The starting design is an antibody Fv modelled against a YlbF family regulator from an unclassified Spirochaetota bacterium, possibly just one domain of that protein.

Target: MKDEINAIIEKAKELSSLIRNHDTAQQYRDCRELMRNDRKAQELYAKLVELGKELNAVADAGGTFETQPSSEHDLLQRELDRNPLVKDYIRCQKEYLELLKKVIDKIKNPSL

Starting design: VH: EVKLQESGGGLVQPGGSLKLSCATSGFFKGYVLIYWVRQTPEKRLEWVAYIWFRESYEYYPDTVKGRFTISRDNAKNTLYLQMSRLKSEDTAMYYCARMKFRTMSLYWGQGTTVTVSS VL: DIVLTQSPSSLSASLGDTITITCHASQNFNDNSSWYQQKPGNIPKLLIYKASNLQTGVPSRFSGSGSGTGFTLTISSLQPEDIATYYCQQFEGYRITFGGGTKLEIK

Co-folded model of the target and the binder:
């Protein structure tokens, strides 16, 4: 038998495949592709990221949208309502990050 | 590739109603965006509805808003277009079509003809 | 909404010619244009996607170019089987806009 590190790597590859084939991951990839091909949606998303940085966020641009809703930007909400692709992208991203978090939490605390 | 097959077209008088179906040959996986697109007798193509198959999130252009309703039956893997208060300008070949996200292009069904004749 | 103006609406050309069909968008937006070929009695067939990418199985004499507001389909070495109507398409915010079509005839 090859060393134990190779066995760990093979299990990691299996886990990665399960994650990639999950509906949530597929939905996120599809929304990301739509965003990549829609410049108006990209511009709106960039405004949301910049607002999040100004309010409290420093790190991950995607995570900023999920932590604190803005109370003073009714104009931005109207733009979001007009372009539901950005709202769909944010939702798909949140669901994907939640999937990853569940997997990571289980790796850290397998003893349930 | 999952195939799309439209049905339910026919001849109808102005003011009438008609329900189109789009049957699939299998189950979709992932995030599925499906359109109804019509081709007029003048050969112009125009979008008339779309739906996210899983989310029941639908939109319409102003030309058909309030008259057309898109819906789905997940148990039957079938998409519907309910058309009401039909006008002569609604005469067209109606396609259902799936958005292919890698190419940002449509995968077309075979179409069903709707004729609104006064 | 974005308006696509496709020109010419019809075109007559000889075998072996190189022809160009243009599609103009009312606003500068996405590089996600597609080109379809529709032969009489058939459904539309994808030729070019994302402005310049040739779909698998499409002859290399078809090519696409452009960005912003202007997009072009070029057919070189015109063949008899190229008799069809050609359409451009754009995607924006789930909305799909089509050009008016170009009917190609061969003399």
């Amino acid at each position: 038998m090859k060393d134990e590190i190779n066995a760990i790597i093979e299990k990691a590859k299996e886990l990665s495949s399960l994650i990639r084939n999950h509906d949530t991951a597929q939905q996120y990839r599809d929304c990301r592709e739509l965003m990549r091909n829609d410049r108006k949606a990209q511009e709106l998303y960039a405004k949301l990221v910049e607002l999040g940085k100004e309010l409290n966020a420093v790190a991950d641009a995607g995570g900023t949208f999920e932590t604190q809703p803005s109370s003073e930007h009714d104009l931005l909400q109207r733009e979001l309502d007009r372009n539901p692709l950005v709202k769909d992208y944010i939702r798909c991203q949140k669901e994907y990050l939640e999937l990853l978090k569940k997997v990571i939490d289980k790796i850290k605390n397998p003893s349930l | 590739e999952v195939k799309l097959q439209e049905s339910g077209g026919g001849l109808v008088q102005p003011g009438g109603s008609l329900k189109l179906s789009c049957a699939t040959s299998g189950f979709f996986k992932g995030y599925v965006l499906i359109y109804w697109v019509r081709q007029t007798p003048e050969k112009r193509l125009e979008w008339v509805a779309y739906i996210w198959f899983r989310e029941s999130y639908e939109y319409y252009p102003d030309t058909v808003k309030g008259r057309f309703t898109i819906s789905r039956d997940n148990a039957k893997n079938t998409l519907y277009l309910q058309m009401s208060r039909l006008k002569s300008e609604d005469t067209a070949m109606y396609y259902c079509a799936r958005m292919k996200f890698r190419t940002m292009s449509l995968y077309w069904g075979q179409g069903t003809t709707v004729t609104v004749s006064s | 909404d974005i308006v696509l103006t496709q020109s010419p609406s019809s075109l007559s050309a000889s075998l072996g010619d190189t022809i160009t069909i243009t599609c103009h968008a009312s606003q500068n937006f996405n590089d996600n244009s597609s080109w379809y070929q529709q032969k009489p009695g058939n459904i539309p067939k994808l030729l070019i996607y994302k402005a310049s990418n040739l779909q698998t199985g499409v002859p290399s004499r078809f090519s696409g170019s452009g960005s912003g507001t202007g997009f072009t389909l070029t057919i070189s070495s015109l063949q008899p089987e190229d008799i069809a109507t050609y359409y451009c398409q754009q995607f924006e915010g789930y909305r799909i806009t089509f050009g008016g079509g170009t009917k190609l005839e061969i003399k």

Binder residues are marked HC (heavy chain) or LC (light chain) and numbered sequentially along each; unmarked residues are the target's. The Fv sits on a mostly helical, highly charged surface. HC Trp52, HC Phe101 and HC Met104 gather around Leu34, while LC Tyr94 lies against Pro84, Leu85 and Asp88. All structures and changes in binding here come from computation, not experiment.

What does HC F101W + HC R102N + LC G93R do? In CDR-H3, HC Phe101 rests against Asp30, Glu33 and Leu34, and HC Arg102 has no steady partner. In CDR-L3, the LC Gly93 backbone hydrogen-bonds to Asp38.

Result: The combination is predicted to be harmful, and the model cannot place the Fv reliably. Larger side chains at two contact positions may crowd the interface.

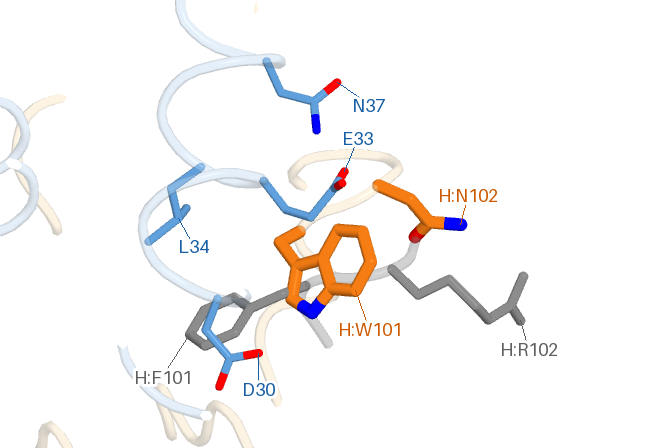
HC F101W + HC R102N beside Asp30, Glu33, Leu34 and Asn37, with old side chains gray, new ones orange and target residues blue. Throughout, dashed lines are the polar contacts of just the one model drawn; some don't hold up in repeat predictions, and the text doesn't count them.

How does HC Y57V + LC E92V fare? HC Tyr57, in CDR-H2, grazes Pro84 and Asp88, and LC Glu92 lies against Lys40.

Result: Predicted affinity falls, with no trustworthy pose. Removing a negative charge beside a lysine is one possible cause.

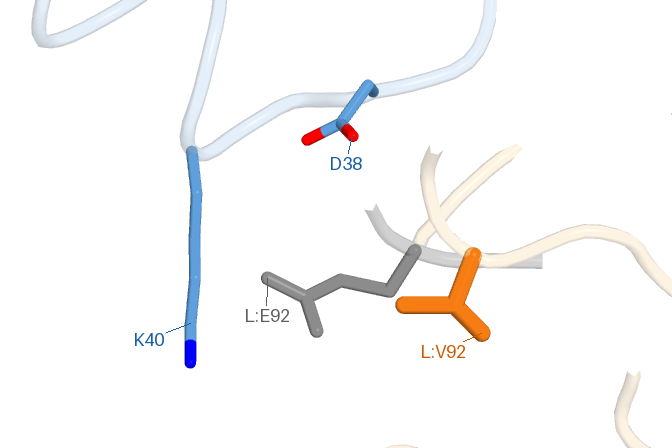
LC E92V with Asp38 and Lys40.

What about HC V32A + LC I96S? These CDR-H1 and CDR-L3 residues make no steady contact with the target.

Result: This design is superior by the score and becomes the best design so far. Neither smaller residue gains a partner, and LC Phe91 leaves Leu34, so contacts do not explain the gain.

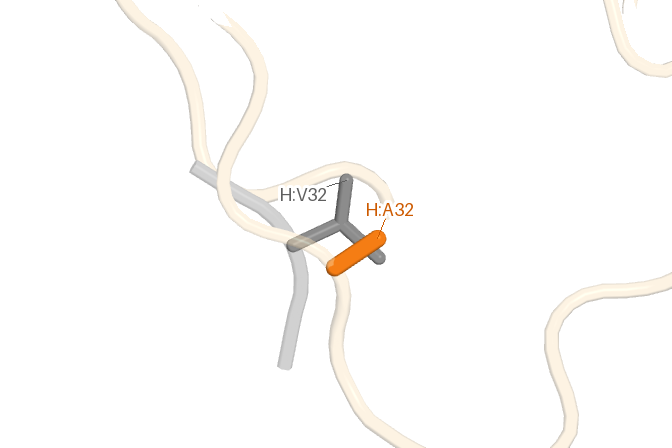
HC V32A, with no target residue near enough to draw.

Does HC Y31W + HC E55D matter? HC Tyr31 now leans on Gln27, and HC Glu55 forms a salt bridge with Arg91.

Result: The pair is predicted to be harmless but no better, and is not kept. The tryptophan adds contact with Cys31 and a hydrogen bond to Asp30. The aspartate retains the bridge but sits near Asp88, where repulsion may offset any benefit.

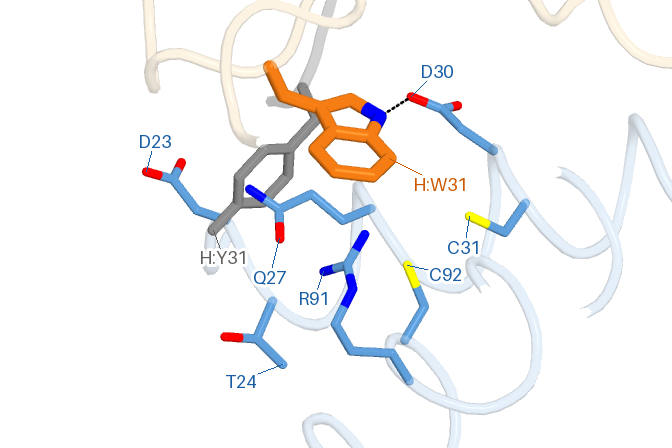
HC Y31W with Gln27, Asp30, Cys31 and Cys92.

What follows from HC R54S + HC F101Y? HC Arg54 has no stable partner in the best design so far, while HC Phe101 covers Asp30, Glu33 and Leu34.

Result: The design is inferior by the score. The serine finds no partner either, and the tyrosine keeps only Asp30 and Leu34. Its hydroxyl may be a poor fit here.

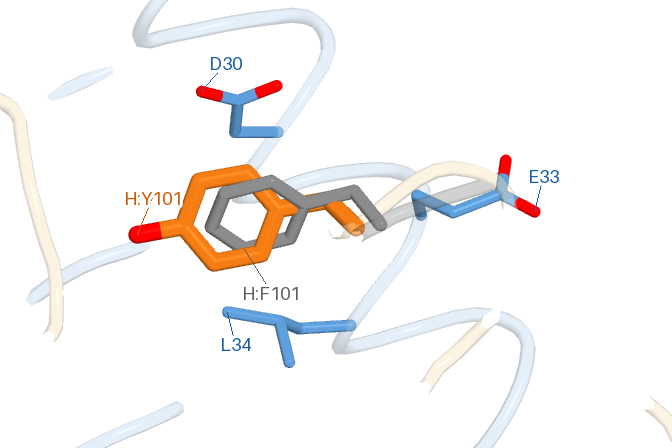
HC F101Y with Asp30, Glu33 and Leu34.

And HC G30F + HC Y57N + LC Y94D? HC Gly30 brushes Asp23 and Gln26, and HC Tyr57 rests on Asp88. LC Tyr94 spans Leu34, Pro84, Leu85 and Asp88, hydrogen-bonding to the last.

Result: Predicted affinity falls sharply, and no dependable pose emerges. An aspartate replacing LC Tyr94 would plausibly give up nonpolar contact and repel Asp88.

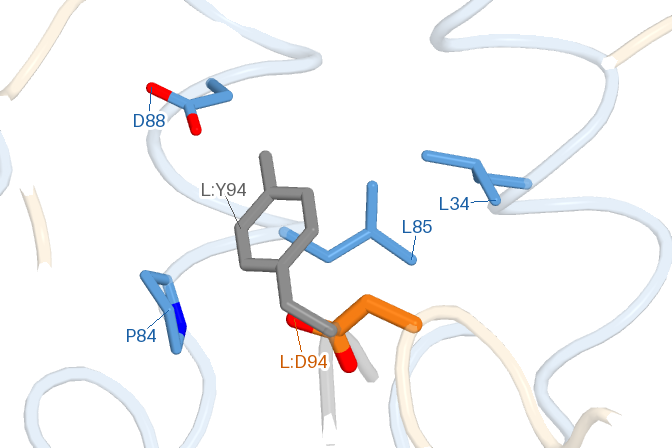
LC Y94D with Leu34, Pro84, Leu85 and Asp88.

What happens with HC F28N + HC Y31N + HC Y57S? HC Phe28 has no lasting contact, HC Tyr31 meets Gln27, and HC Tyr57 meets Asp88.

Result: These substitutions are predicted to be advantageous and are carried forward. HC Asn31 hydrogen-bonds to Gln26 and Gln27, HC Asn28 skims Gln26, and HC Ser57 stands clear. HC Trp52 gains Asp30, though HC Glu55 loses its salt bridge. Small amides may suit this polar patch, but no substitution is tested alone.

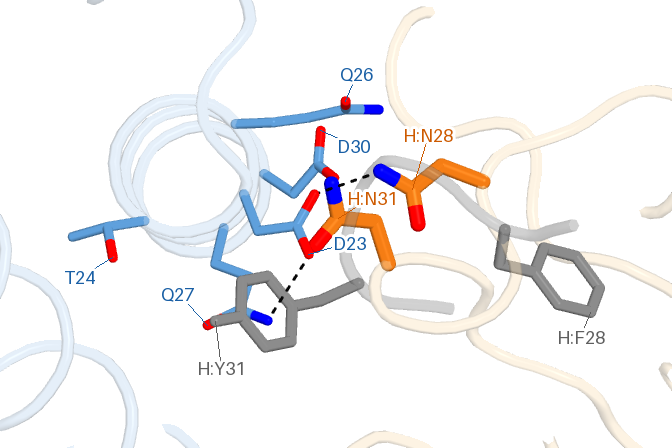
HC Y31N + HC F28N with Asp23, Gln26, Gln27 and Asp30.

How does LC K50F + LC G93L compare? LC Lys50, in CDR-L2, pairs with Glu33 while lying near the like-charged Arg36. LC Gly93 holds its backbone bond to Asp38.

Result: The pair is predicted to be very damaging, leaving the pose uncertain. Phenylalanine cannot form the salt bridge, and leucine may be too bulky beside Asp38.

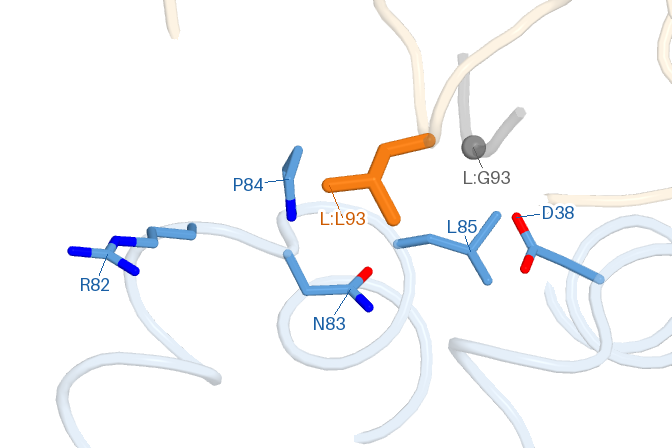
LC G93L with Asp38, Arg82, Asn83, Pro84 and Leu85.

What comes of HC N28T + HC N31R + LC Y94L? HC Asn28 lightly touches Gln26, HC Asn31 bonds to both glutamines, and LC Tyr94 reaches from Leu34 to Asp88.

Result: Predicted affinity falls. The threonine still skims Gln26, and the arginine trades the glutamine hydrogen bonds for a salt bridge to Asp30. The leucine keeps only Leu34 and Leu85, and LC Lys50 parts from Glu33. The losses apparently outweigh the new contacts.

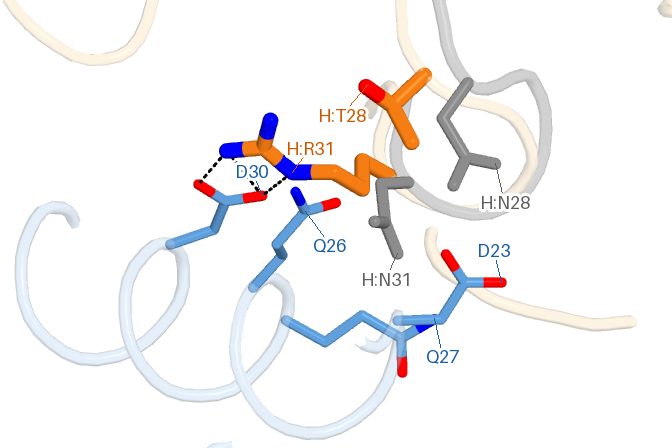
HC N31R + HC N28T with Asp23, Gln26, Gln27 and Asp30.

What is the effect of LC E92L + LC G93K? LC Glu92 now forms a salt bridge with Lys40, next to the bond from LC Gly93 to Asp38.

Result: This design is far inferior by the score and cannot be positioned with confidence. Removing an acid and adding a lysine near Lys40 and Arg82 could turn attraction into repulsion.

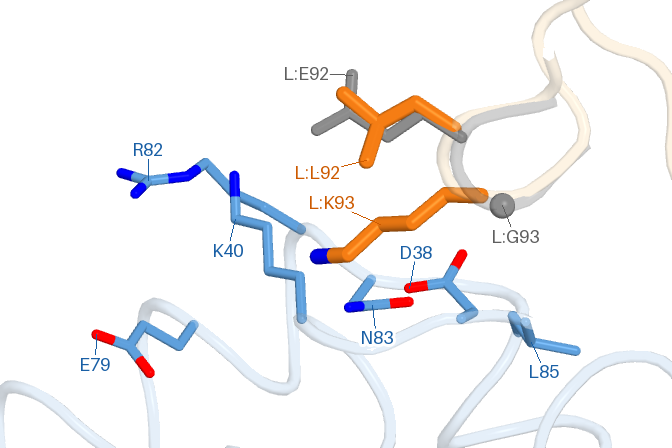
LC G93K + LC E92L laid onto the earlier design's pose, with Asp38, Lys40 and Arg82.

What does HC K29L + HC M99L bring? HC Lys29, in CDR-H1, has no regular partner, and HC Met99, in CDR-H3, just reaches Leu34.

Result: Predicted affinity rises, making this the best design so far. The leucines add no contacts themselves, but HC Asn31 gains a hydrogen bond to Asp23, and HC Arg54 settles against Arg91 despite their like charges. The benefit may be indirect, through loop shape.

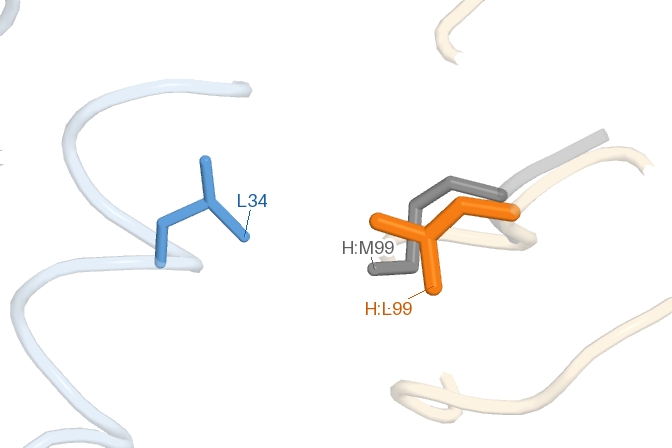
HC M99L with Leu34.

How does HC R54G + HC E55T + LC N32I turn out? HC Arg54 lies along Asp88 and Arg91 and pairs with Glu95, while HC Glu55 is unengaged. LC Asn32, in CDR-L1, hydrogen-bonds to the Asn37 backbone.

Result: The set is predicted to be harmful. Neither new HC residue engages the target, and the isoleucine meets Asn37 without a hydrogen bond. Losing two polar links probably contributes.

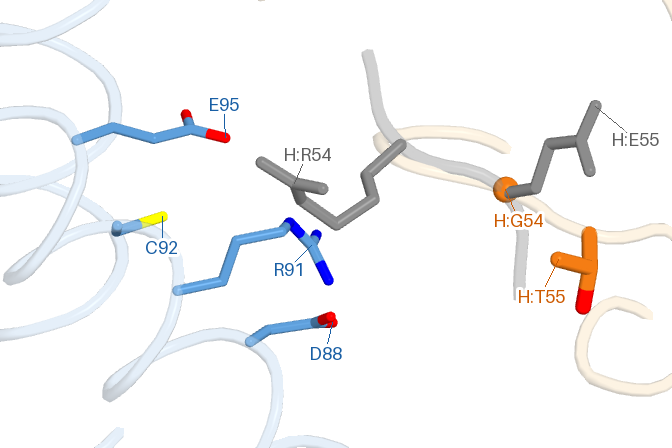
HC R54G + HC E55T with Asp88, Arg91, Cys92 and Glu95.

Does HC F53I + HC E58D make a difference? In CDR-H2, HC Phe53 sits against Gln27 and Cys92, and HC Glu58 has no steady contact.

Result: The pair is predicted to be tolerated, without a gain, and is set aside. The isoleucine keeps Gln27 and exchanges Cys92 for Asp88, the aspartate stays unengaged, and HC Arg54 loses Glu95. An aromatic ring seems optional here.

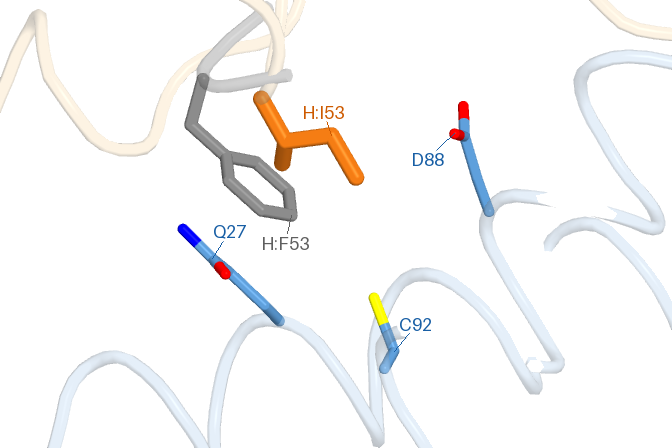
HC F53I with Gln27, Asp88 and Cys92.

What about HC F101Y + LC F29N + LC G93L? HC Phe101 contacts Asp30 and Leu34, while the backbones of LC Phe29 and LC Gly93 bond to Arg39 and Asp38, respectively.

Result: Predicted affinity drops steeply. The tyrosine preserves its contacts, but both backbone bonds vanish, as does the LC Lys50 salt bridge. The leucine only skims Asp38 and its surroundings, suggesting a disturbed light-chain fit.

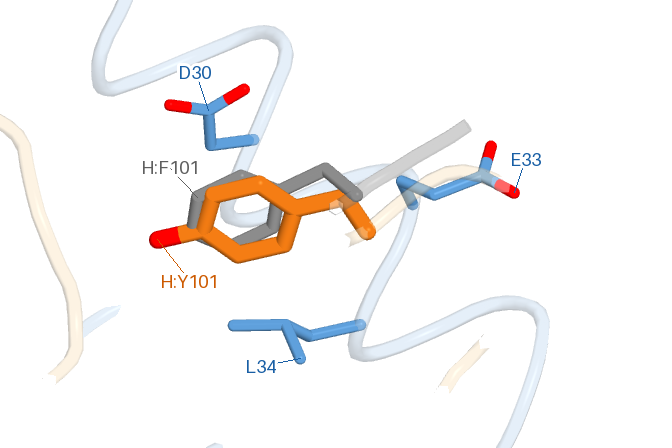
HC F101Y with Asp30, Glu33 and Leu34.

Where does HC R102L + LC G93H + LC Y94F lead? HC Arg102 grazes Glu33, LC Gly93 bonds to Asp38, and LC Tyr94 bonds to Asp88 while covering Leu34, Pro84 and Leu85.

Result: The set is predicted to be strongly damaging. The leucine has no partner, though the histidine bonds to Asp38 and meets Lys40. The phenylalanine keeps the nonpolar contacts but, lacking a hydroxyl, loses Asp88. LC Asn30 and LC Asp31 release Arg39, so bulk replacing the glycine may displace the neighbouring loop.

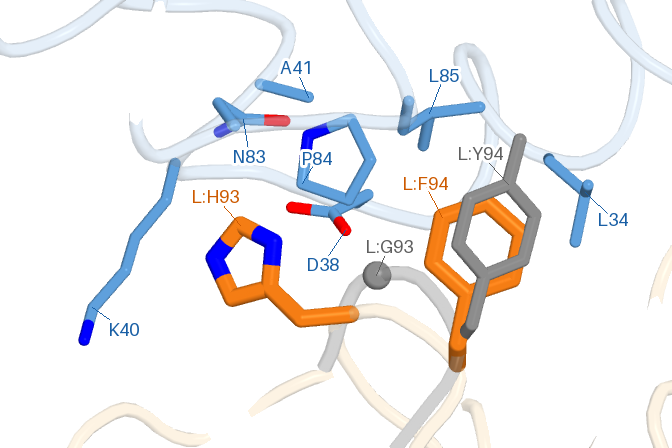
LC Y94F + LC G93H with Leu34, Asp38, Lys40, Pro84 and Leu85.

How does HC R102S + LC Y94V do? HC Arg102 has only its light touch on Glu33, whereas LC Tyr94 contacts Leu34, Pro84, Leu85 and Asp88.

Result: The design is inferior by the score. The serine is unengaged and the valine reaches only Leu34. The pose shifts and two CDR-L1 links to Arg39 break, perhaps because valine is too short to anchor CDR-L3.

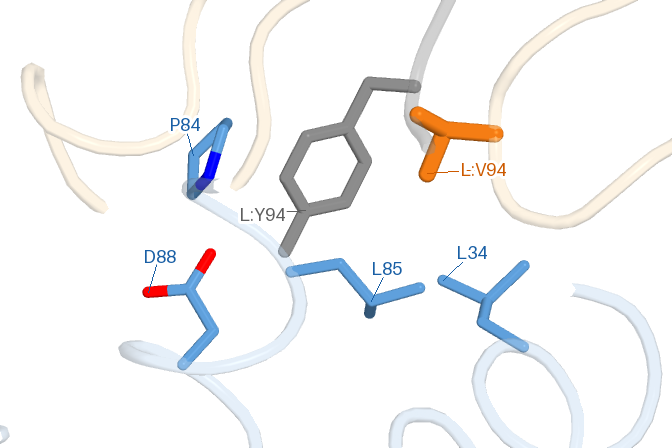
LC Y94V with Leu34, Pro84, Leu85 and Asp88.

What does LC K50H + LC Y94H change? LC Lys50 supplies the salt bridge to Glu33, and LC Tyr94 a hydrogen bond to Asp88 alongside its nonpolar contacts.

Result: The two histidines are predicted to be harmful. LC His50 merely brushes Glu33, LC His94 keeps only Leu34 and Leu85, and LC Asp31 switches from Arg39 to Arg36. Shorter and mostly uncharged, histidine probably replaces neither residue well.

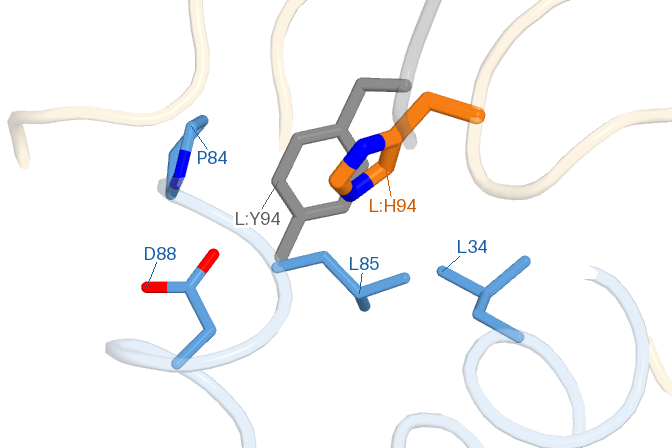
LC Y94H with Leu34, Pro84, Leu85 and Asp88.

What follows from HC R54T + HC F101Y + HC R102Y? HC Arg54 meets Asp88, Arg91 and Glu95, HC Phe101 rests on Asp30 and Leu34, and HC Arg102 skims Glu33.

Result: Predicted affinity falls a long way. The threonine hydrogen-bonds to Asp88 and both tyrosines contact Glu33, but the Glu95 bridge and two links to Arg39 disappear. Removing two positive charges near acidic residues may add to the cost.

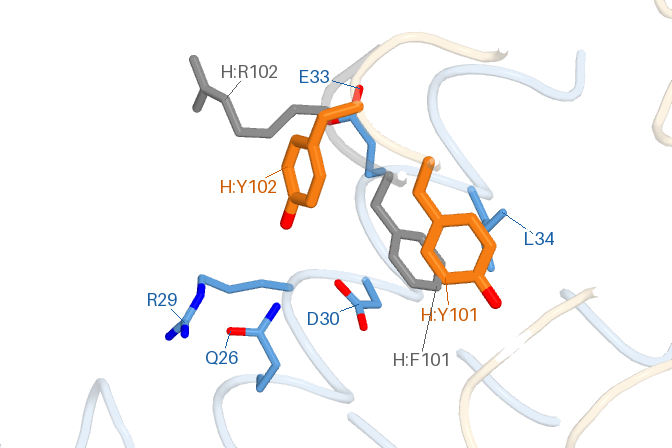
HC F101Y + HC R102Y with Asp30, Glu33 and Leu34.

The best design overall carries HC F28N + HC K29L + HC Y31N + HC V32A + HC Y57S + HC M99L + LC I96S. It is far superior to the start by the score, and its interface is modelled with moderate confidence.

Final design: VH: EVKLQESGGGLVQPGGSLKLSCATSGFNLGNALIYWVRQTPEKRLEWVAYIWFRESSEYYPDTVKGRFTISRDNAKNTLYLQMSRLKSEDTAMYYCARLKFRTMSLYWGQGTTVTVSS VL: DIVLTQSPSSLSASLGDTITITCHASQNFNDNSSWYQQKPGNIPKLLIYKASNLQTGVPSRFSGSGSGTGFTLTISSLQPEDIATYYCQQFEGYRSTFGGGTKLEIK

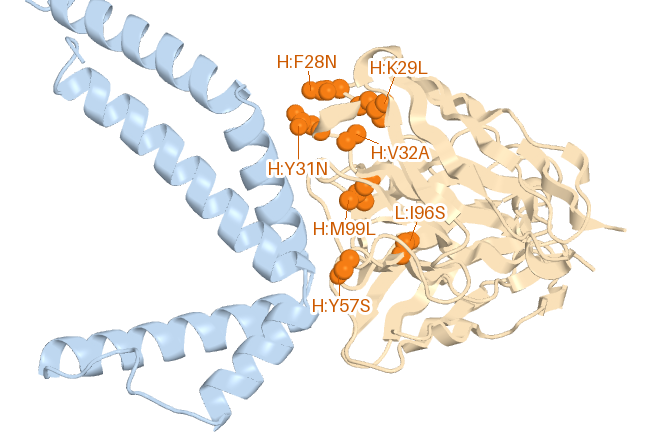
The whole final complex, target pale blue and binder pale orange, with side chains that differ from the start as orange spheres.

For this target, the predictions favor a nonpolar centre with a well-matched polar rim. HC Trp52, HC Phe101 and HC Met104 surround Leu34, joined by LC Tyr94, whose ring covers Pro84 and Leu85 and whose hydroxyl can bond to Asp88. At the rim, they favor a small amide at HC 31 for Asp23 and Gln27, and long positive side chains at LC 50 and HC 54 for Glu33 and Glu95. Glycine at LC 93 and the polar CDR-L1 residues LC Asn30, LC Asp31 and LC Asn32 hold the stretch from Asn37 to Arg39. HC 53 appears to accept either phenylalanine or isoleucine.

The predictions disfavor adding a side chain at LC 93, replacing LC Tyr94, enlarging HC Phe101, or making LC Glu92 nonpolar near Lys40. Each was tried only alongside other substitutions, so these are recurring patterns rather than isolated effects. The predicted gains come largely from changes at the edge of the interface or away from it, with the central residues left intact.